# Mutations in a nanobody against a phage tail tube assembly chaperone

The target was a phage tail tube assembly chaperone from Oenococcus oeni, or possibly one domain of it.

Target sequence: MKILVKEFQEKPFEVPSSNRNVKKSLKIQISMNEADDIKDKSPLEIFKIRESNLDEMKIFIVETLRLNPKQIEKYDDLDVYSQIPSIAGHISGRLLGVPEDVFQKSVEEADKAKK

Starting nanobody, numbered sequentially along the chain: QVQLVESGGGVVQPGRSLRLSCAASGFTVIDYYMGWYRQAPGKQRELVARIDPGSGSTNYADSVKGRFTISRDNSKNTMYLQMNSLKPEDTAVYYCAAWRDSSSGIFYIHWGQGTQVTVSS

All structures and binding effects described here were computed predictions, not measurements.

## R100I

The CDR3 mutation R100I in the binder was predicted to leave binding essentially as it was. R100 had only grazed target V102, and isoleucine found no steady partner. Elsewhere, binder W99 gained packing on target P99 and binder D101 on target S106, while binder Y108 lost its hydrogen bond to target D36. The starting design remained the parent sequence.

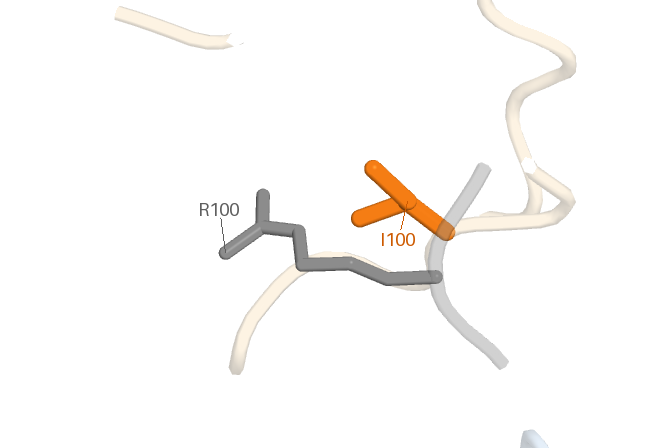
R100I, with the old side chain gray and the new one orange; target residues, blue in the close-ups, are too distant to appear here. The close-ups each come from a single predicted structure, whose polar contacts are dashed; a bond that most other predictions lack is treated as absent in the text.

## S102A and I109Y

Together, S102A and I109Y in CDR3 made predicted binding weaker. Binder S102 had only brushed target V102 and F103, whereas binder I109 had packed against target Q29, L96 and V98 and hydrogen-bonded to Q29 through its backbone. The mutant could not be placed reliably on the target. Tyrosine may have been too bulky for that largely nonpolar patch, but the effects of the two mutations could not be separated. Neither was kept.

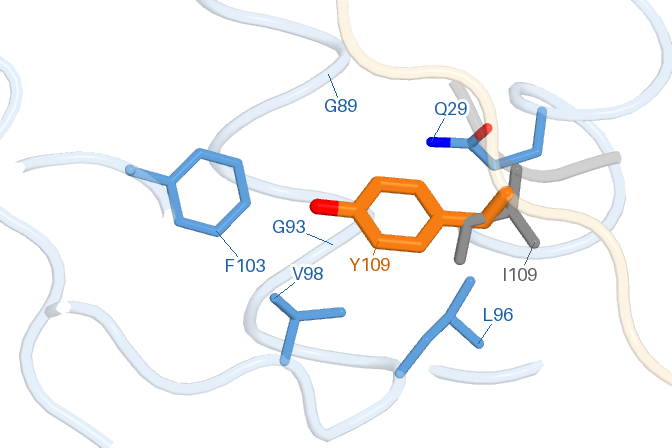
I109Y beside target Q29, G89, G93, L96, V98 and F103.

## T28A

The T28A mutant, set against the parent sequence, was predicted to be a roughly equivalent binder. Neither threonine nor alanine at this CDR1 position made lasting contact with the target, so the lost hydroxyl apparently had no interface role. T28 was retained.

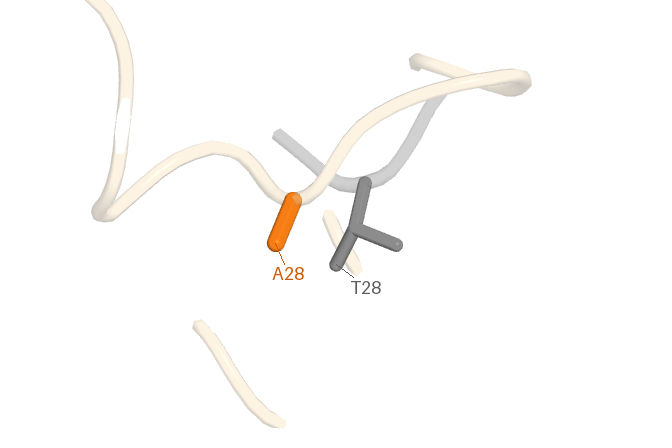
T28A, with no target residue near enough to be drawn.

## F107V

For F107V in CDR3, the predicted outcome was no appreciable change in affinity. The phenyl ring had lain across target G89, G93, V98, V102 and F103, where the helix glycines left room for a large side chain. Valine reached only F103, and binder Y108 lost its hydrogen bond to target D36. New packing of binder Y37 on target L96 and binder D101 on target S106 may have compensated. The mutation was not carried forward.

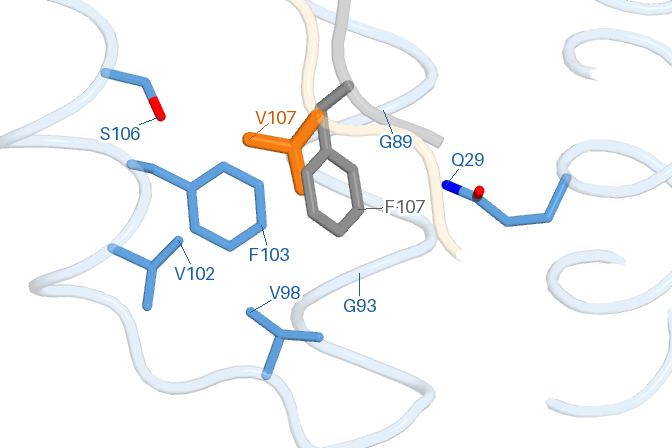
F107V among target Q29, G89, G93, V98, V102, F103 and S106.

## R100S

The CDR3 mutation R100S left modelled binding about where it was. Serine gave up the arginine's glancing contact with target V102 and made no steady one of its own. Taken with R100I, this suggested that neither the charge nor the length of arginine mattered much here. The parent sequence stood.

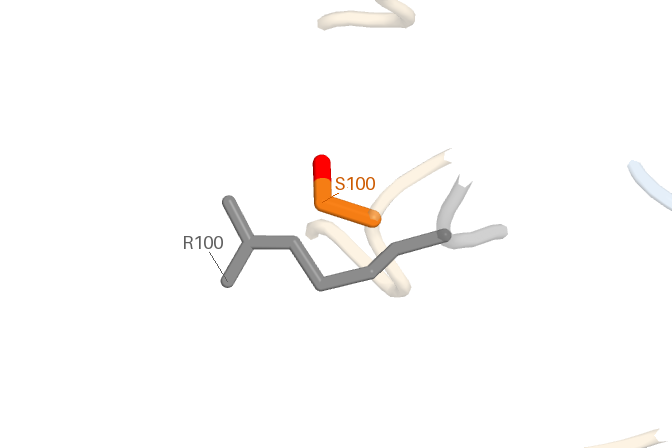
R100S, with no target residue close enough to show.

## F107P

F107P made predicted binding weaker and was dropped. The ring's packing on the target surface around G89, G93 and F103 gave way to a complex that could not be modelled with confidence. Since valine had been tolerated, losing the ring was an unlikely explanation by itself. Proline restricts the backbone and lacks an amide hydrogen, so it may have distorted CDR3.

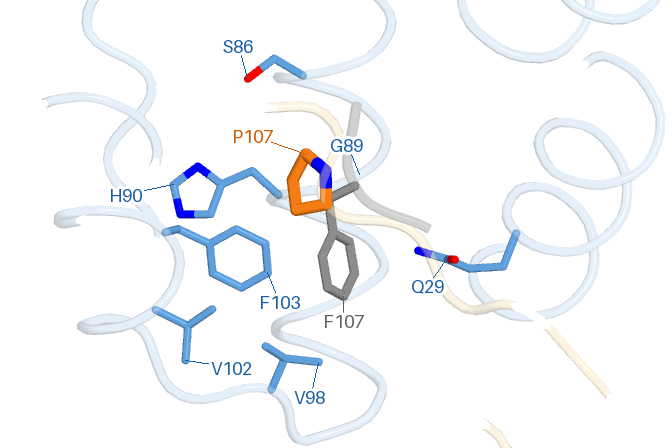
F107P with target Q29, S86, G89, H90, V98, V102 and F103.

## F107L

Compared with the parent sequence, the F107L mutant was expected to bind about equally well. Leucine kept the packing on target G89, V98 and F103, lost that on G93 and V102, and added a backbone hydrogen bond to target Q29. The hydrogen bond from binder Y108 to target D36 disappeared. An aliphatic side chain seemed able to do much of the ring's work, but F107 stayed.

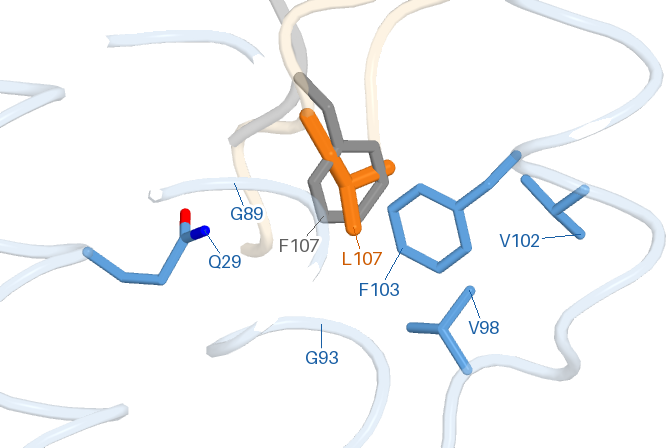
F107L against target Q29, G89, G93, V98, V102 and F103.

## I106W and I109T

For I106W with I109T, both in CDR3, the predicted outcome was a loss of affinity. Binder I106 had rested on target P85, and binder I109 on target Q29, L96 and V98. No dependable arrangement emerged for the mutant. Tryptophan may have crowded the first site, or the smaller, more polar threonine may have covered the second poorly. Both mutations were discarded.

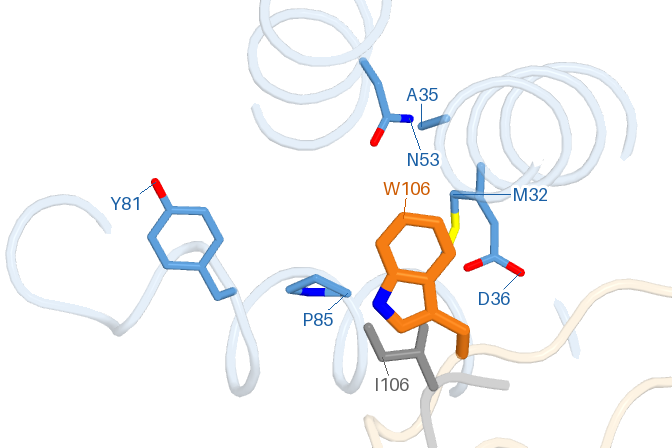
I106W near target M32, A35, D36, N53, Y81 and P85.

## R100Y and S102N

The paired CDR3 mutations R100Y and S102N were predicted to strengthen binding greatly. The old residues had only skimmed the target, R100 at target V102 and S102 at target V102 and F103, and neither replacement held a steady contact.

The differences appeared elsewhere. Binder D52 in CDR2 formed a salt bridge with target K105, and the backbone of binder F107 hydrogen-bonded to target Q29, while binder Y108 lost its hydrogen bond to target D36. The mutations may have acted indirectly, by changing how the loops sat, and neither could be credited alone. This mutant became the parent sequence.

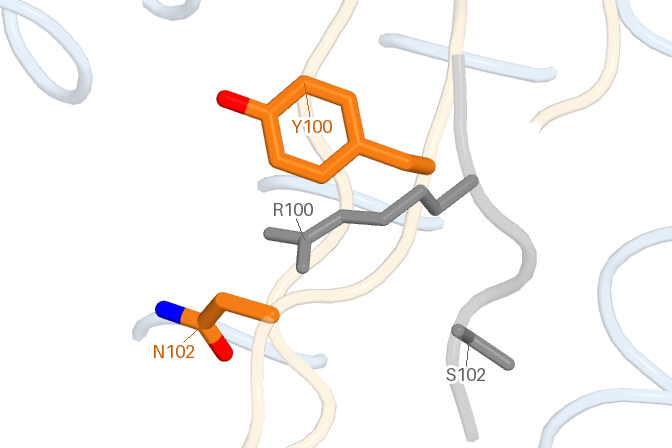
R100Y and S102N, with the old binder laid onto the new pose and no target residue near enough to be drawn.

## I109R

I109R made predicted binding far weaker and was rejected. In the parent sequence, I109 packed against target Q29 and L96 and made a backbone hydrogen bond to Q29; with arginine, no convincing complex was found. A long, charged side chain probably suited the nonpolar surface around target L96 poorly. Unlike the earlier pairs, this mutant tied the loss to binder position 109 itself.

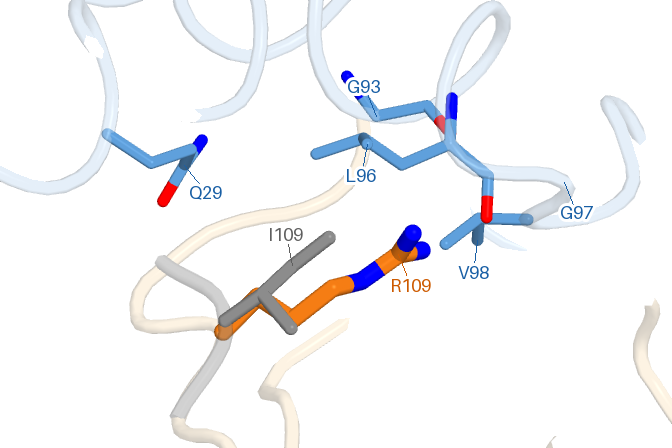
I109R laid onto the earlier design's pose, with target Q29, G93, L96, G97 and V98.

## R50H

The R50H mutant was modelled as a binder on a par with the parent sequence. R50, in CDR2, had mixed electrostatic surroundings: it formed a salt bridge with target D101 but lay close to the like charge of target K105. Histidine gave up both and packed on target P99, and the salt bridge between binder D52 and target K105 was also lost. Gains and losses may have cancelled. The mutation was not adopted.

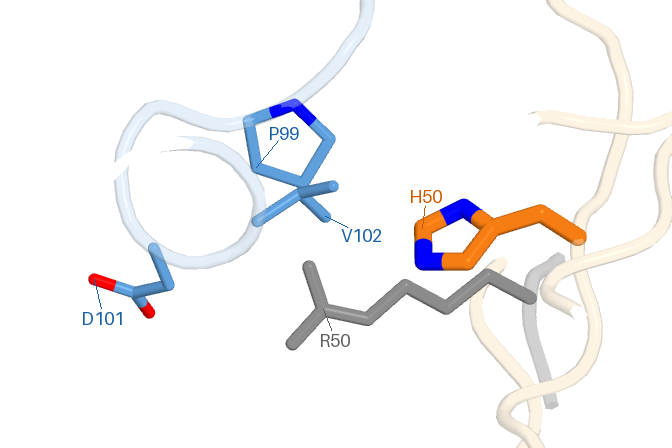
R50H beside target P99, D101 and V102.

## D52E

For D52E in CDR2, the computed result was a loss of affinity. Glutamate preserved the charge, but it lost the salt bridge to target K105 and found no other steady contact. Binder R50 also lost its salt bridge to target D101, and binder F107 lost its backbone hydrogen bond to target Q29 while gaining packing on target V102. The extra methylene probably misplaced the carboxylate, so charge alone seemed insufficient. D52 was retained.

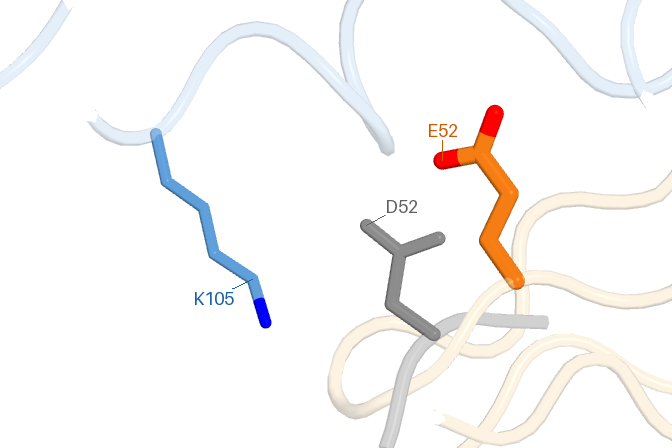
D52E with target K105.

## I106M

The CDR3 mutation I106M was predicted to weaken binding greatly and was not kept. Methionine packed on target P85 just as isoleucine had, so the contacts did not explain the result. One possibility was that the stiffer, beta-branched isoleucine helped hold the loop in shape.

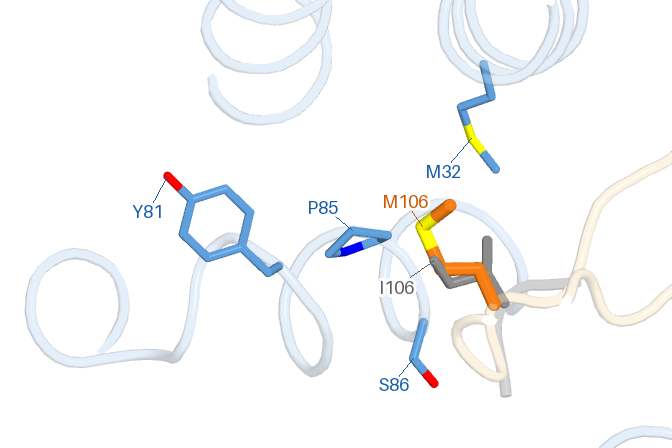
I106M among target M32, Y81, P85 and S86.

## G105E and F107Y

G105E and F107Y together made modelled binding much weaker. In CDR3, G105 had lightly touched target S86, while F107 had covered target G89, G93, V98 and F103 and made a backbone hydrogen bond to target Q29. The mutant's position on the target was uncertain. Glutamate could have added bulk and charge where the loop needed glycine, or the tyrosine hydroxyl could have been buried without a partner. The cause remained unresolved, and both were dropped.

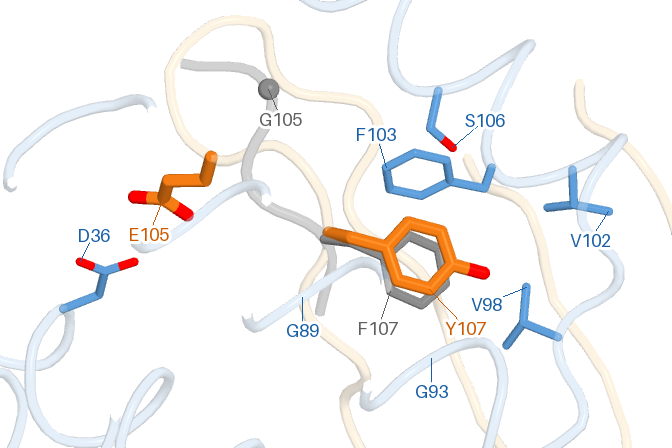
G105E and F107Y with target D36, G89, G93, V98, V102, F103 and S106.

## R50Y

Set against the parent sequence, the R50Y mutant was predicted to be a stronger binder. Tyrosine exchanged the salt bridge with target D101 and the repulsion from target K105 for packing on target P99, and aromatic rings often sit well against proline.

Histidine had made the same exchange without benefit, so removing the charge and reaching P99 did not seem enough. Tyrosine may have done better because its ring was larger, or because the salt bridge from binder D52 to target K105 survived. R50Y joined the parent sequence.

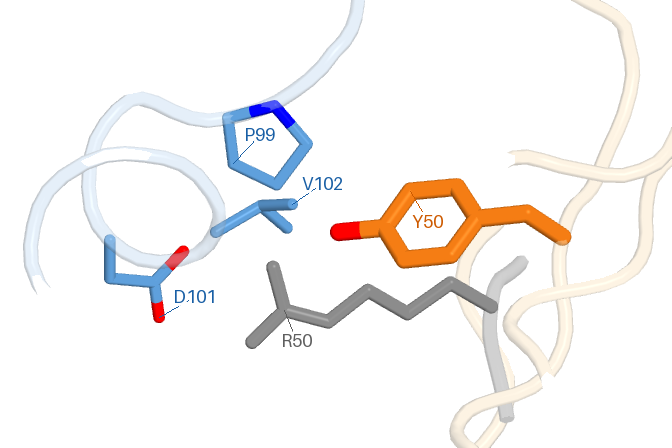
R50Y beside target P99, D101 and V102.

## D101I

For D101I in the binder's CDR3, the predicted outcome was a gain of affinity. Aspartate had hydrogen-bonded to target S106, whereas isoleucine packed against target V102, F103 and S106. Covering this largely hydrophobic helix face was plausibly worth more than the hydrogen bond.

Neighboring contacts shifted too. Binder F107 gained packing on target Q29, binder W99 lost its packing on target P99 and V102, and binder I109 lost that on target L96. D101I was carried forward.

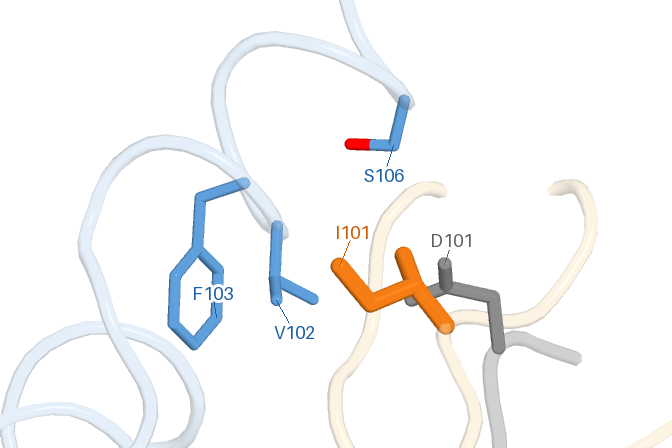
Binder mutation D101I against target V102, F103 and S106.

## W99V

The CDR3 mutation W99V sharply weakened predicted binding. Tryptophan had packed on target V98, while valine only grazed target V102. Binder framework residue Y37 lost its packing on target L96 and its hydrogen bond to that residue's backbone, and binder I101 came away from target V102.

Binder Y37, L47 and Y50 gained packing on target G97, P99 and V102, respectively, but this did not make up the difference. The large indole probably supported the surrounding interface as well as its own contact. W99 was retained.

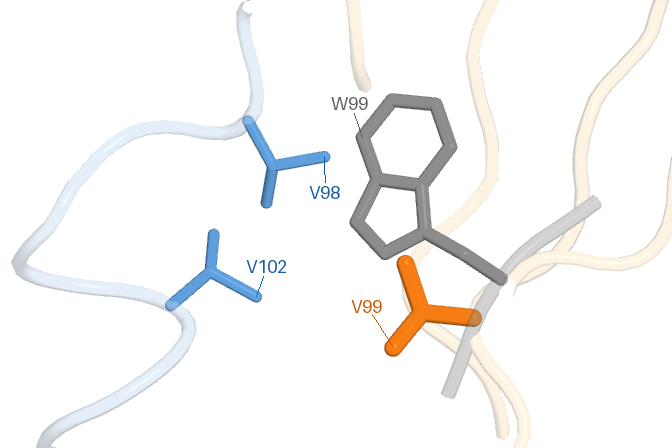
W99V with target V98 and V102.

## R50Y, R100Y, D101I and S102N combined

The best design carried R50Y, R100Y, D101I and S102N. It was predicted to bind far better than the starting nanobody, and its interface was modelled with confidence.

Final sequence: QVQLVESGGGVVQPGRSLRLSCAASGFTVIDYYMGWYRQAPGKQRELVAYIDPGSGSTNYADSVKGRFTISRDNSKNTMYLQMNSLKPEDTAVYYCAAWYINSSGIFYIHWGQGTQVTVSS

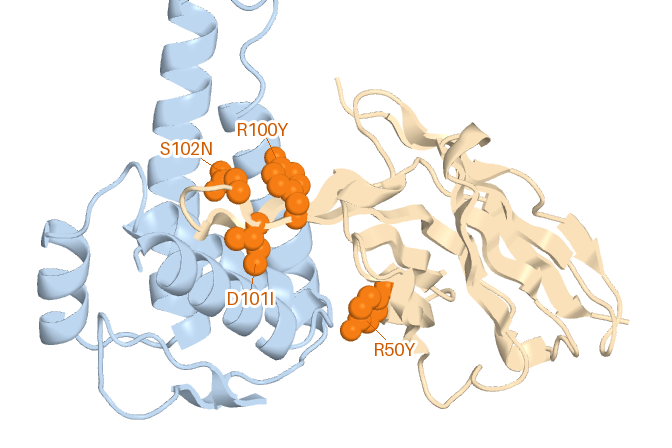
The final complex, with the target pale blue, the binder pale orange and the side chains changed by R50Y, R100Y, D101I and S102N as orange spheres.

The predictions favored a hydrophobic CDR3: a large aromatic at binder 99 against target V98, and isoleucines at binder 101 against target V102 and F103, at 106 against target P85, and at 109 against target Q29. Binder F107 covered target G89, G93, V98 and F103, although leucine and valine were tolerated in the starting design. In CDR2, the predictions favored tyrosine at 50 against target P99 and aspartate at 52 paired with target K105. Binder Y100 and N102 were favored as a pair, despite making no steady contact.

Other contacts went untested by mutation. Binder Y33 packed on target V102, binder Y108 on target M32 and D36, and binder H110 hydrogen-bonded to target N33. From the binder framework, Y37 met target L96, Q44 met target N19 and V22, and R45 and W111 met target L26.

On the binder, the predictions argued against valine at 99, proline at 107 and arginine at 109, and even against the conservative D52E and I106M. S102A with I109Y, I106W with I109T, and G105E with F107Y were disfavored as pairs, with each mutation's share unknown.